# Fitting an antibody to a TetR/AcrR family regulator

The target is a TetR/AcrR family transcriptional regulator from the Terrabacteria group, possibly just one domain of it. The site combines helical surfaces rich in aromatic side chains with loops, one of them strongly acidic. The binder is an antibody Fv made of VH and VL chains.

Target sequence: MVQTRRKCHIMGNKERNSYVRNAITDALLEMLKTRDLSAITIGEITEKAQVSRNSFYRNFASKEDIIRQRILTYLNEWRNRMKSEKSADQKHIYFILFDIAEQHKDFFLLLRDTNLLYLLQDEFFKNFGPTDEDNEIAAYSKAFFTYSTYGFLETWIRRGMSRTAKEMKKMLDQGASDKDL

Starting binder: VH: EVQLQESGPSLVKPSQTLSLTCSVTGDFIGFLFWSWIRKFPGNKLEYMGYIPLYLPNHYHPSLKSRISITRDTSKNQHYLQLSSVTTEDTATYYCANGNFEYWGEGTLVTVSA VL: DIVLTQSPATLSVTPGDSVSLSCRASQSVGRRLHWYQQKSHESPRLLIKYASKLESGIPSRFSGSGSGTDFTLSINSVETEDFGMYFCQQDKTNDTTFGGGTKLEIK

Backbone model:
């Protein structure tokens, strides 16, 4: 009978992959502080992260995919908080987005400084934009929502995110009031 | 979780205007557009119209002269008005999001002299 | 308006039976045909969108097929909780319409 006084935690495949994904992501984000993505090779990323090339491709389709996955994490947080935060104010969803972005300000400014905001745009529209499956009214409604929201988000990022999330929401309240109807 | 609740009078006289409120709580991605649907006695469902965010309303042509849908985004409510009602407007009225993924509980409105 | 005709109007079955419900459109709606369930004293519930795409949380015994004008909702091994009304709906045009419904009832 093996003694079990000490808890033995053996990493499962999902935990091991999460560790590998975090190591790869941290390595790339650190390298981006001084280098353009186009100049960084997968080999350099895997060497810095101390993982194999096979481990890289098991987790990511490309080096851009590292950034896309981090963006997707934040967009999923937005979606989850929209579901859990009850509010009578329809505009609260904008505050949640700006709040999440503010909490990760260094990441978004890094994307601006390295010309990678197009990845943010791509993921934003993939997740919330109109699709060919939408009926006509849904398509235009989603387009209006996603383009206006993303426009505010990107403009804020490009201007250095100097306003707080609360101030950004306040700006939208004044600009998107009942007179828009 | 998204919750929708209709409210308003259960009895309306012919020729009057039927006015209903839909109150929404929860997940707001579905707030891009809102619909009103009614179910007649005999289980016939009729789409009435919708109000999208920042776009013109769309109304079923058969109701176009009598229907108005409006909203108050600060209260997360939208409103149905149907004018010049007749006994043929007796139905259960539902609010829903525009993809009909989320429905209110429905409210029966009887139009009777 | 695009008219959706559902048949049969009523379908009486024993739990465990497999059934098919029909919806025919007066003109092509492509795959823009959706199916809803409404049980007694409940609101309609989306089951299937785009003719065949099962909604999250809907049991796998439900399936949909068809395109154009002829559509089918299938229930493999009906359970007692499945009795109620079933409606098809099209949104090919902005003038969305619903079918007349099929009542699924216990035999």
């Amino acid at each position: 009978m093996v003694q079990t006084r000490r808890k033995c935690h053996i990493m499962g495949n999902k935990e091991r992959n999460s560790y590998v994904r975090n190591a790869i992501t941290d390595a790339l984000l650190e390298m981006l502080k001084t280098r353009d993505l186009s100049a960084i090779t997968i080999g350099e990323i895997t060497e810095k992260a101390q993982v194999s090339r096979n481990s890289f491709y098991r987790n990511f389709a490309s080096k851009e995919d590292i950034i896309r996955q981090r963006i997707l994490t934040y967009l999923n947080e937005w979606r989850n908080r929209m579901k859990s935060e009850k509010s009578a104010d329809q505009k609260h969803i904008y505050f949640i987005l700006f709040d999440i972005a503010e909490q990760h300000k260094d990441f978004f400014l890094l994307l601006r400084d390295t010309n990678l905001l197009y990845l943010l745009q791509d993921e934003f529209f993939k997740n919330f934009g109109p699709t060919d499956e939408d009926n006509e009214i849904a398509a235009y409604s989603k387009a209006f929502f996603t383009y206006s929201t993303y426009g505010f988000l990107e403009t804020w990022i490009r201007r250095g995110m100097s306003r707080t999330a609360k101030e950004m929401k306040k700006m939208l309240d004044q600009g998107a009031s009942d007179k828009d109807l | 979780e998204v919750q929708l609740q209709e409210s308003g009078p259960s009895l309306v006289k012919p020729s009057q205007t039927l006015s209903l409120t839909c109150s929404v709580t929860g997940d707001f991605i579905g707030f891009l557009f809102w619909s009103w649907i009614r179910k007649f006695p005999g289980n016939k469902l009729e789409y009435m119209g919708y109000i999208p965010l920042y776009l013109p309303n769309h109304y079923h042509p058969s109701l176009k002269s009598r229907i108005s849908i409006t909203r108050d985004t600060s209260k997360n409510q939208h409103y149905l008005q149907l004018s010049s009602v007749t006994t043929e407007d007796t139905a259960t009225y539902y609010c829903a999001n525009g993809n009909f993924e989320y429905w209110g509980e429905g409210t029966l409105v009887t139009v009777s002299a | 308006d695009i008219v959706l005709t559902q048949s049969p109007a009523t379908l009486s079955v024993t739990p465990g039976d497999s059934v098919s419900l029909s919806c025919r459109a007066s003109q092509s709606v492509g795959r823009r045909l959706h199916w809803y369930q409404q049980k007694s004293h409940e609101s309609p519930r989306l089951l299937i969108k785009y003719a065949s795409k099962l909604e999250s949380g809907i049991p796998s015994r439900f399936s949909g097929s068809g395109s154009g004008t002829d559509f089918t909702l299938s229930i493999n091994s009906v359970e007692t909780e499945d009795f109620g009304m079933y409606f098809c709906q099209q949104d090919k045009t902005n003038d969305t319409t619903f079918g007349g419904g099929t009542k699924l009832e216990i035999k």

Nothing here is measured in a lab: every structure and outcome is a computer prediction. Each candidate is compared with the parent sequence, the best design so far. Numbering is sequential along each chain. Binder residues are marked VH or VL, and unmarked residues belong to the target.

## CDR-L1 and CDR-H2

VL Arg32, in CDR-L1, hydrogen-bonds to the backbone of Glu133 and rests against Asn135. Would VL R32N be a step backward?

Prediction: Yes, binding worsens. The candidate has no reliable pose. Asparagine can donate hydrogen bonds, but it probably lacks the reach and positive charge that suit this acidic loop.

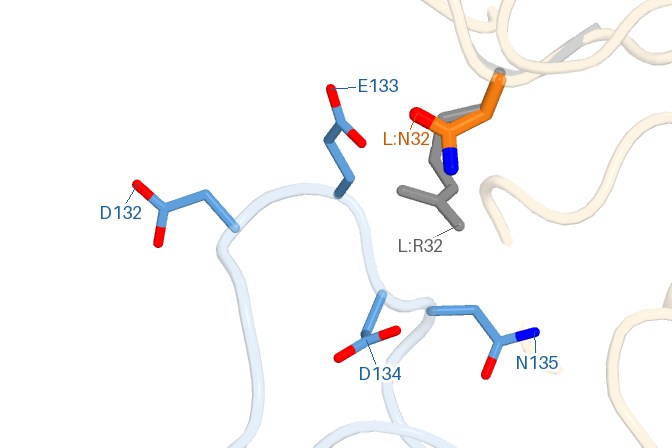
VL R32N overlaid on the parent's pose near Asp132 through Asn135, with the old side chain gray, the new one orange and target residues blue. Dashes in these pictures mark polar contacts in a single prediction; the text counts only contacts that most of the models share.

VH Leu55, in CDR-H2, lies against Tyr140. After VH L55P, how well does the antibody bind?

Prediction: Probably less well than before. Its placement becomes uncertain. Proline offers less outward-facing hydrophobic surface and restricts the backbone, and either could loosen the fit against Tyr140.

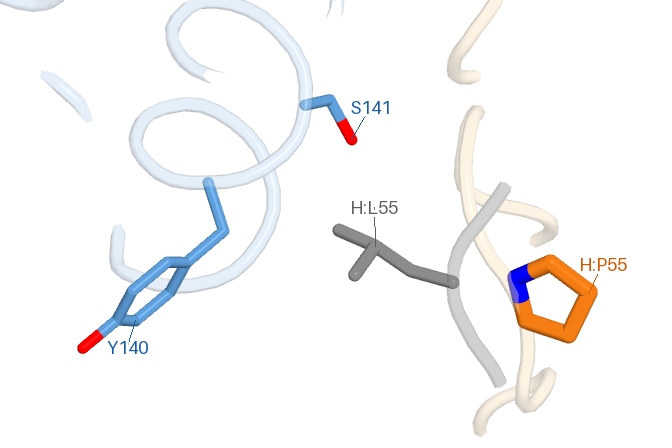
VH L55P beside Tyr140 and Ser141.

Besides the VH Leu55 contact with Tyr140, the next candidate alters VH Leu53, which has no consistent partner, and VL Lys53 in CDR-L2, which grazes Glu133. Assume VH L53R+L55A and VL K53G are introduced. Is binding predicted to drop?

Prediction: Yes, it drops. No dependable pose emerges. Less hydrophobic surface at Tyr140 and a missing charge near Glu133 are plausible costs, but the three mutations cannot be separated.

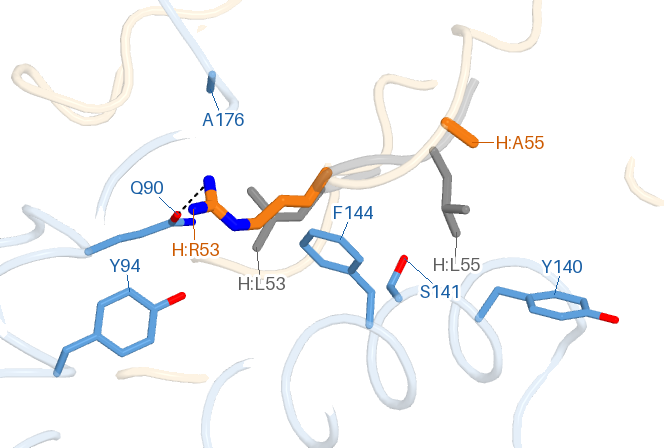
VH L53R+L55A with nearby target residues, including Tyr140 and Phe144.

Back at VL Arg32, with its Glu133 and Asn135 contacts, does VL R32V favour binding or disfavour it?

Prediction: It strongly disfavours it. The antibody finds no convincing position. Short, nonpolar valine has neither a side-chain hydrogen-bond donor nor a charge to offer the loop, which may explain the larger penalty than with asparagine.

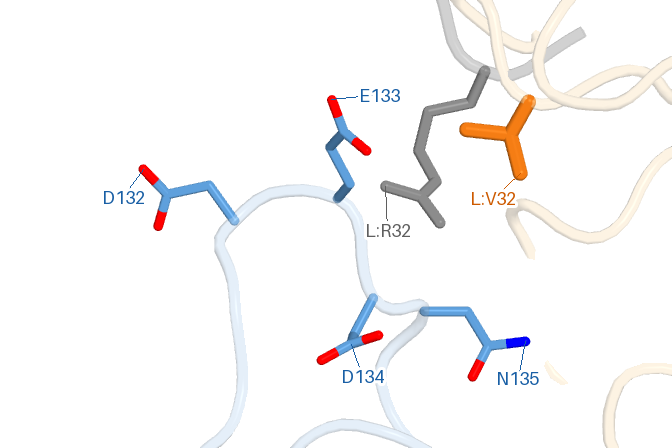
VL R32V beside Asp132 through Asn135.

In CDR-H2, VH Tyr50 meets Ile137 and VH Tyr54 meets Phe144, while VL Arg32 holds the acidic loop. Does VH Y50F+Y54I with VL R32H bind less or more avidly than the parent sequence?

Prediction: Far less avidly. The pose is unresolved. Histidine is shorter than arginine and mostly neutral, so the result fits the earlier losses at this position, though the tyrosine replacements may contribute.

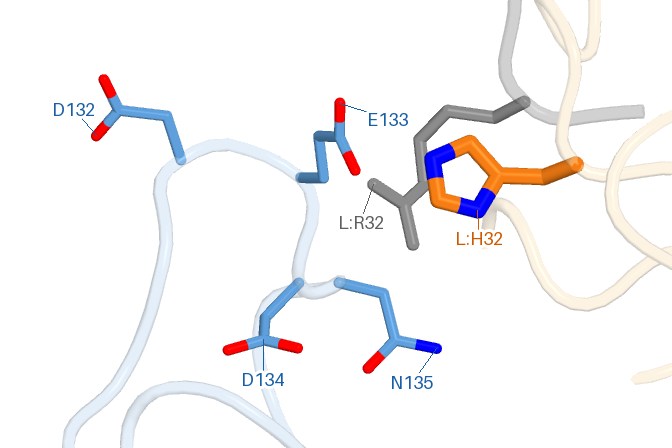
VL R32H beside Asp132 through Asn135.

## CDR-H1 and the surrounding loops

In CDR-H1, VH Asp27 touches Lys83 and VH Phe28 touches Ile93. In CDR-L2, VL Tyr50 sits against Glu133. Would VH D27E+F28L with VL Y50W set the binder back?

Prediction: No, it is more like standing still. VH Glu27 only brushes Arg79 and Lys83, VH Leu28 contacts Trp78 and Ile93, and VL Trp50 covers Asp132 and Glu133. VL Arg32 adds a hydrogen bond to the Asp134 backbone. Each mutation keeps its residue's broad chemical character, which may explain the tolerance. The parent sequence stays.

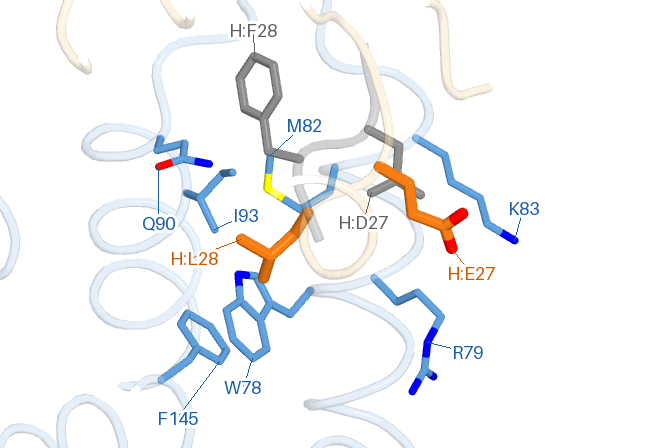
VH D27E+F28L among target residues including Trp78, Arg79, Lys83 and Ile93.

VH Leu32, in CDR-H1, nestles against Ser141, Lys142 and Phe145. VH Tyr54 contacts Phe144, and VL Arg32 contacts Glu133 and Asn135. How does binding fare after VH L32I+Y54H and VL R32F?

Prediction: It is probably weaker than before. There is no trustworthy pose to inspect. Losing the arginine could be explanation enough, so this says little about either VH mutation.

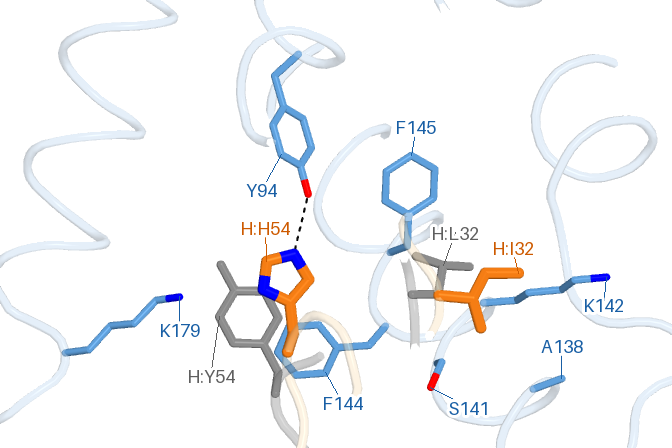
VH L32I+Y54H near Ser141, Lys142, Phe144 and Phe145.

VH Ile29, also in CDR-H1, makes no lasting contact with the target. Suppose VH I29L is introduced. Is binding predicted to fall?

Prediction: No, it rises. VH Leu29 now packs against Phe145. VL Arg32 gains the Asp134 backbone bond, while framework residue VH Thr73 loses touch with Gln90. Leucine branches farther from the backbone than isoleucine, which probably lets the same volume reach the aromatic ring. This candidate becomes the parent sequence.

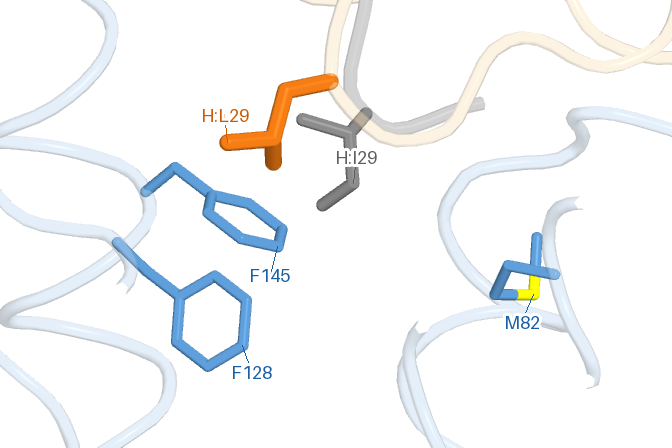
VH I29L beside Met82, Phe128 and Phe145.

VH Pro52, in CDR-H2, rests on Ile137. Does VH P52A help binding or hinder it?

Prediction: Neither, it seems. VH Ala52 just skims Ser141. Elsewhere, VH Phe31 reaches Ala88, VH Tyr54 reaches Phe145, and VH Asn99 hydrogen-bonds to Asn135. These gains may offset the lost packing on Ile137. Proline is retained.

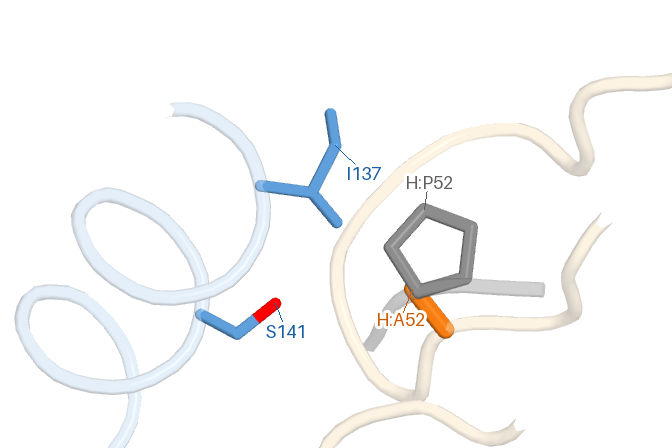
VH P52A beside Ile137 and Ser141.

VH Leu32 still meets Ser141, Lys142 and Phe145. VL Arg32 now bonds to the backbone of Asp132, Glu133 and Asp134 and leans on Asn135, with VL Tyr50 lightly touching Asp132 and Glu133. Is VH L32I with VL R32L+Y50D a weaker or stronger binder than its parent?

Prediction: Much weaker. The candidate cannot be placed with confidence. Together the VL mutations remove a positive charge and add a negative one beside an acidic loop, a likely mismatch. The effect of VH L32I is again obscured.

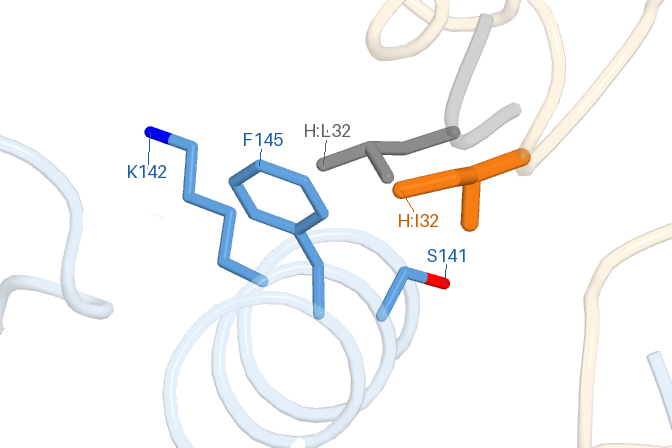
VH L32I beside Ser141, Lys142 and Phe145.

## CDR-H1 and the third CDRs

VH Phe33, in CDR-H1, lies on Ala138, and VH Gly98, in CDR-H3, grazes Asn135. VL Asn94, in CDR-L3, hydrogen-bonds to Glu136 and touches Ile137. Would VH F33V+G98A with VL N94R be a step backward?

Prediction: No, a step forward. VH Val33 packs against Ile137, while VH Ala98 covers Ala138 and hydrogen-bonds to Asn135 through its own backbone. VL Arg94 has no stable partner. VH Asn99 gains bonds to Asn135, and VH Tyr54 picks up Phe145 as VH Phe31 loses it.

The smaller valine may let CDR-H3 settle closer, and arginine may suit the acidic surroundings, but no single mutation can take the credit. All three enter the parent sequence.

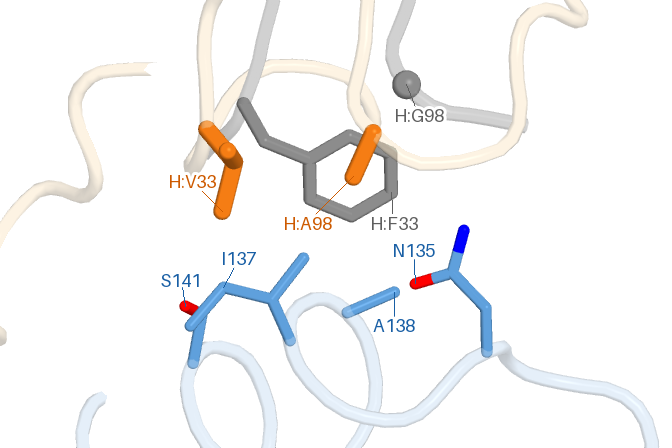
VH F33V+G98A near Asn135, Ile137, Ala138 and Ser141.

VH Leu29 sits against Phe145. After VH L29F, how well does the antibody bind?

Prediction: Probably about as well as before. VH Phe29 reaches Trp78, Met82 and Phe128 as well as Phe145, but VH Asn99 loses a hydrogen bond to Asn135. The pocket seems to accept a ring, although touching more residues brings no net benefit. Leucine stays.

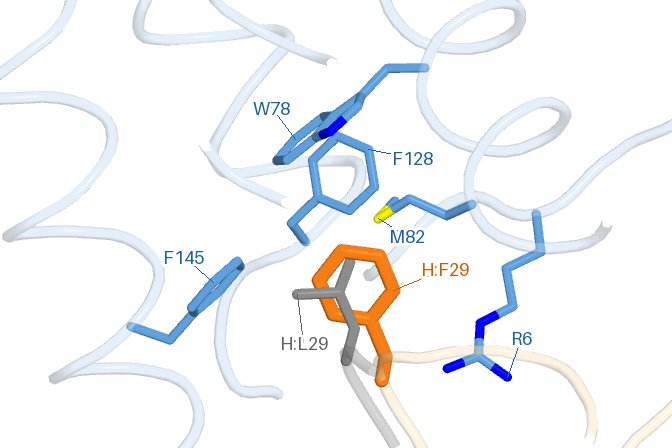
VH L29F beside Trp78, Met82, Phe128 and Phe145.

Assume VH L32D replaces the leucine lying across Ser141, Lys142 and Phe145. Is binding predicted to drop?

Prediction: Yes, it declines. VH Asp32 gives up those contacts and only brushes Gln90, and VH Tyr54 loses Phe145. No salt bridge with Lys142 appears. This spot apparently needs hydrophobic packing, and a carboxylate is costly to bury there.

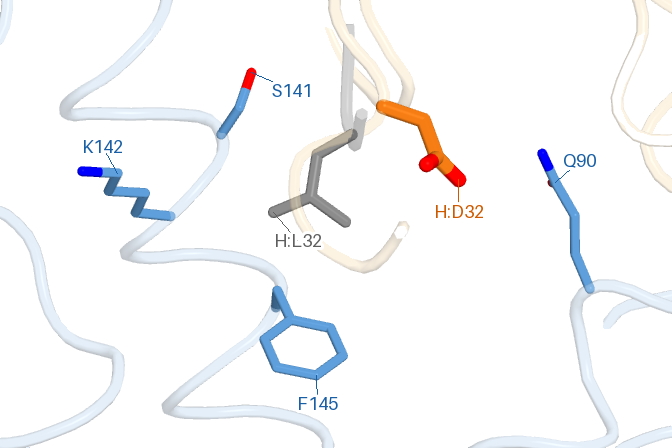
VH L32D near Gln90, Ser141, Lys142 and Phe145.

VH Gly26, in CDR-H1, makes glancing contact with Met82, VH Val33 rests on Ile137, and VH Asn99, in CDR-H3, hydrogen-bonds to Asp134 and Asn135. Does VH G26E+V33L+N99S favour binding or disfavour it?

Prediction: It heavily disfavours it. No credible pose remains. Serine may be too short to keep the hydrogen bonds, glutamate may constrain the loop, or leucine may fit poorly at Ile137. The candidate does not distinguish these possibilities.

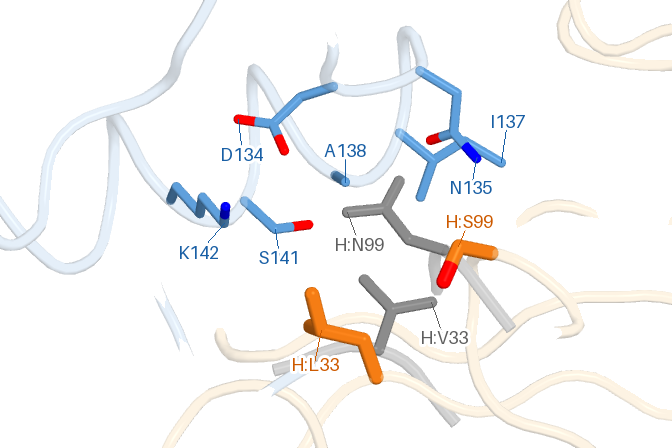
VH V33L+N99S near Asp134, Asn135, Ile137 and Ala138.

## The acidic loop and its adjoining helix

In the current parent sequence, VL Arg32 still bonds to the Glu133 backbone and lies against Asn135. In this setting, does VL R32N bind less or more avidly?

Prediction: Far less avidly. VL Asn32 has no persistent contact, and the antibody shifts. VH Leu32 leaves Ser141, and VH Val33 and VH Pro52 leave Ile137. CDR-H2 finds new partners, with VH Leu53 on Phe145, VH Tyr54 on Tyr94 and VH Leu55 on Phe144. The arginine therefore seems to help orient the whole Fv.

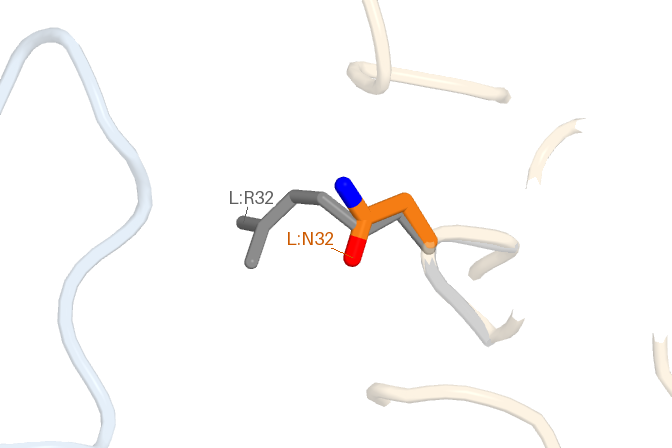
VL R32N, with the parent binder overlaid on the new pose and no target residue close enough to draw.

VH Ala98 touches Ala138 and bonds through its backbone to Asn135. Would reverting it with VH A98G be a step backward?

Prediction: No, binding holds about level. Glycine loses the Ala138 contact but keeps the hydrogen bond, which needs no side chain. The methyl group looks dispensable, so the earlier gain more likely comes from VH F33V, VL N94R or both. Alanine remains in the parent sequence.

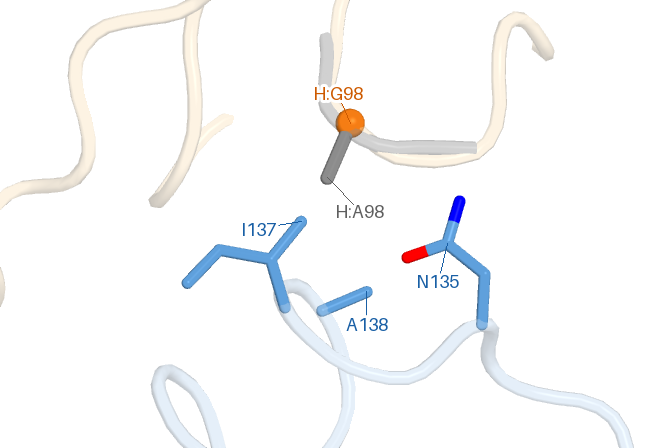
VH A98G beside Asn135, Ile137 and Ala138.

VH Leu55 now contacts both Ile137 and Tyr140. After VH L55F, how well does the antibody bind?

Prediction: Probably better than before. VH Phe55 keeps both partners and adds Ser141 and Phe144. VH Phe28 also gains Arg79, and VL Arg32 bonds to the Asp132 backbone. A broad ring plausibly covers this aromatic helix face more fully, consistent with the poorer results for candidates carrying proline or alanine here. The mutation is kept.

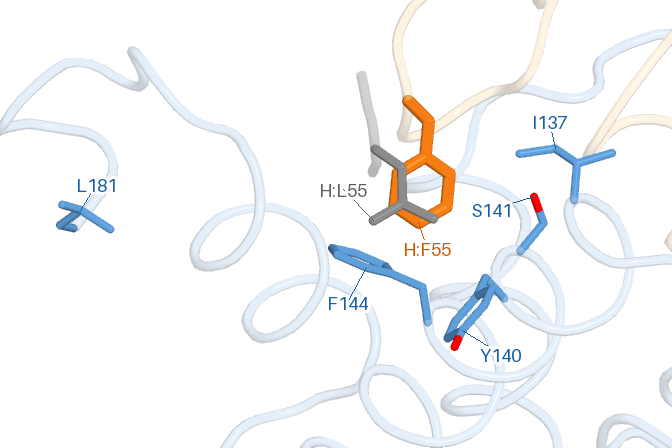
VH L55F near Ile137, Tyr140, Ser141 and Phe144.

## What this target asks of a binder

The best design carries VH I29L+F33V+L55F+G98A and VL N94R. It is predicted to bind far better than the starting antibody, with a confidently modelled interface.

Final binder: VH: EVQLQESGPSLVKPSQTLSLTCSVTGDFLGFLVWSWIRKFPGNKLEYMGYIPLYFPNHYHPSLKSRISITRDTSKNQHYLQLSSVTTEDTATYYCANANFEYWGEGTLVTVSA VL: DIVLTQSPATLSVTPGDSVSLSCRASQSVGRRLHWYQQKSHESPRLLIKYASKLESGIPSRFSGSGSGTDFTLSINSVETEDFGMYFCQQDKTRDTTFGGGTKLEIK

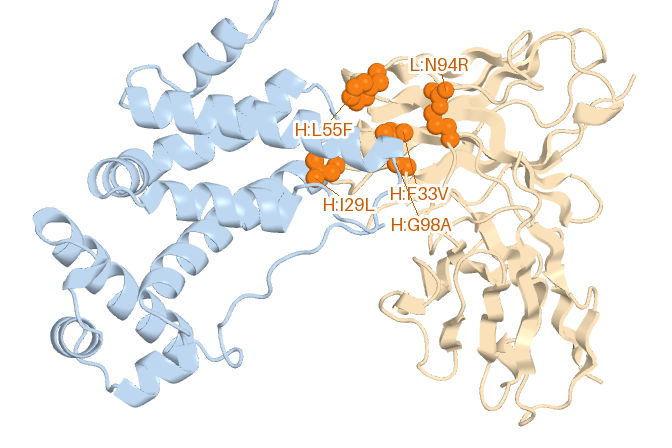
The final complex, with the target pale blue, the binder pale orange and side chains that differ from the start as orange spheres.

At the loop from Asp132 to Asn135, the predictions favour a long, positive hydrogen-bond donor. VL Arg32 fills that role, and every candidate replacing it fares worse. In the final model, VL Lys49 and VL Lys53 add salt bridges to Glu133, while VH Asn99 and the backbone of VH Ala98 hydrogen-bond to the same loop.

On the helix from Ile137 to Phe145, they favour hydrophobic side chains of suitable shape: leucine or phenylalanine at VH 29, leucine at VH 32 and phenylalanine at VH 55. Valine at VH 33 suits Ile137, although it is never tested alone, and either glycine or alanine serves at VH 98. VH Phe28, VH Phe31 and VH Tyr54 extend the packing to Trp78, Ile93 and Phe144, respectively.

The predictions argue against short or neutral residues at VL 32, aspartate at VH 32 and proline at VH 55. They also caution against choosing a side chain simply because it touches more of the target, since added contacts can leave predicted binding unchanged.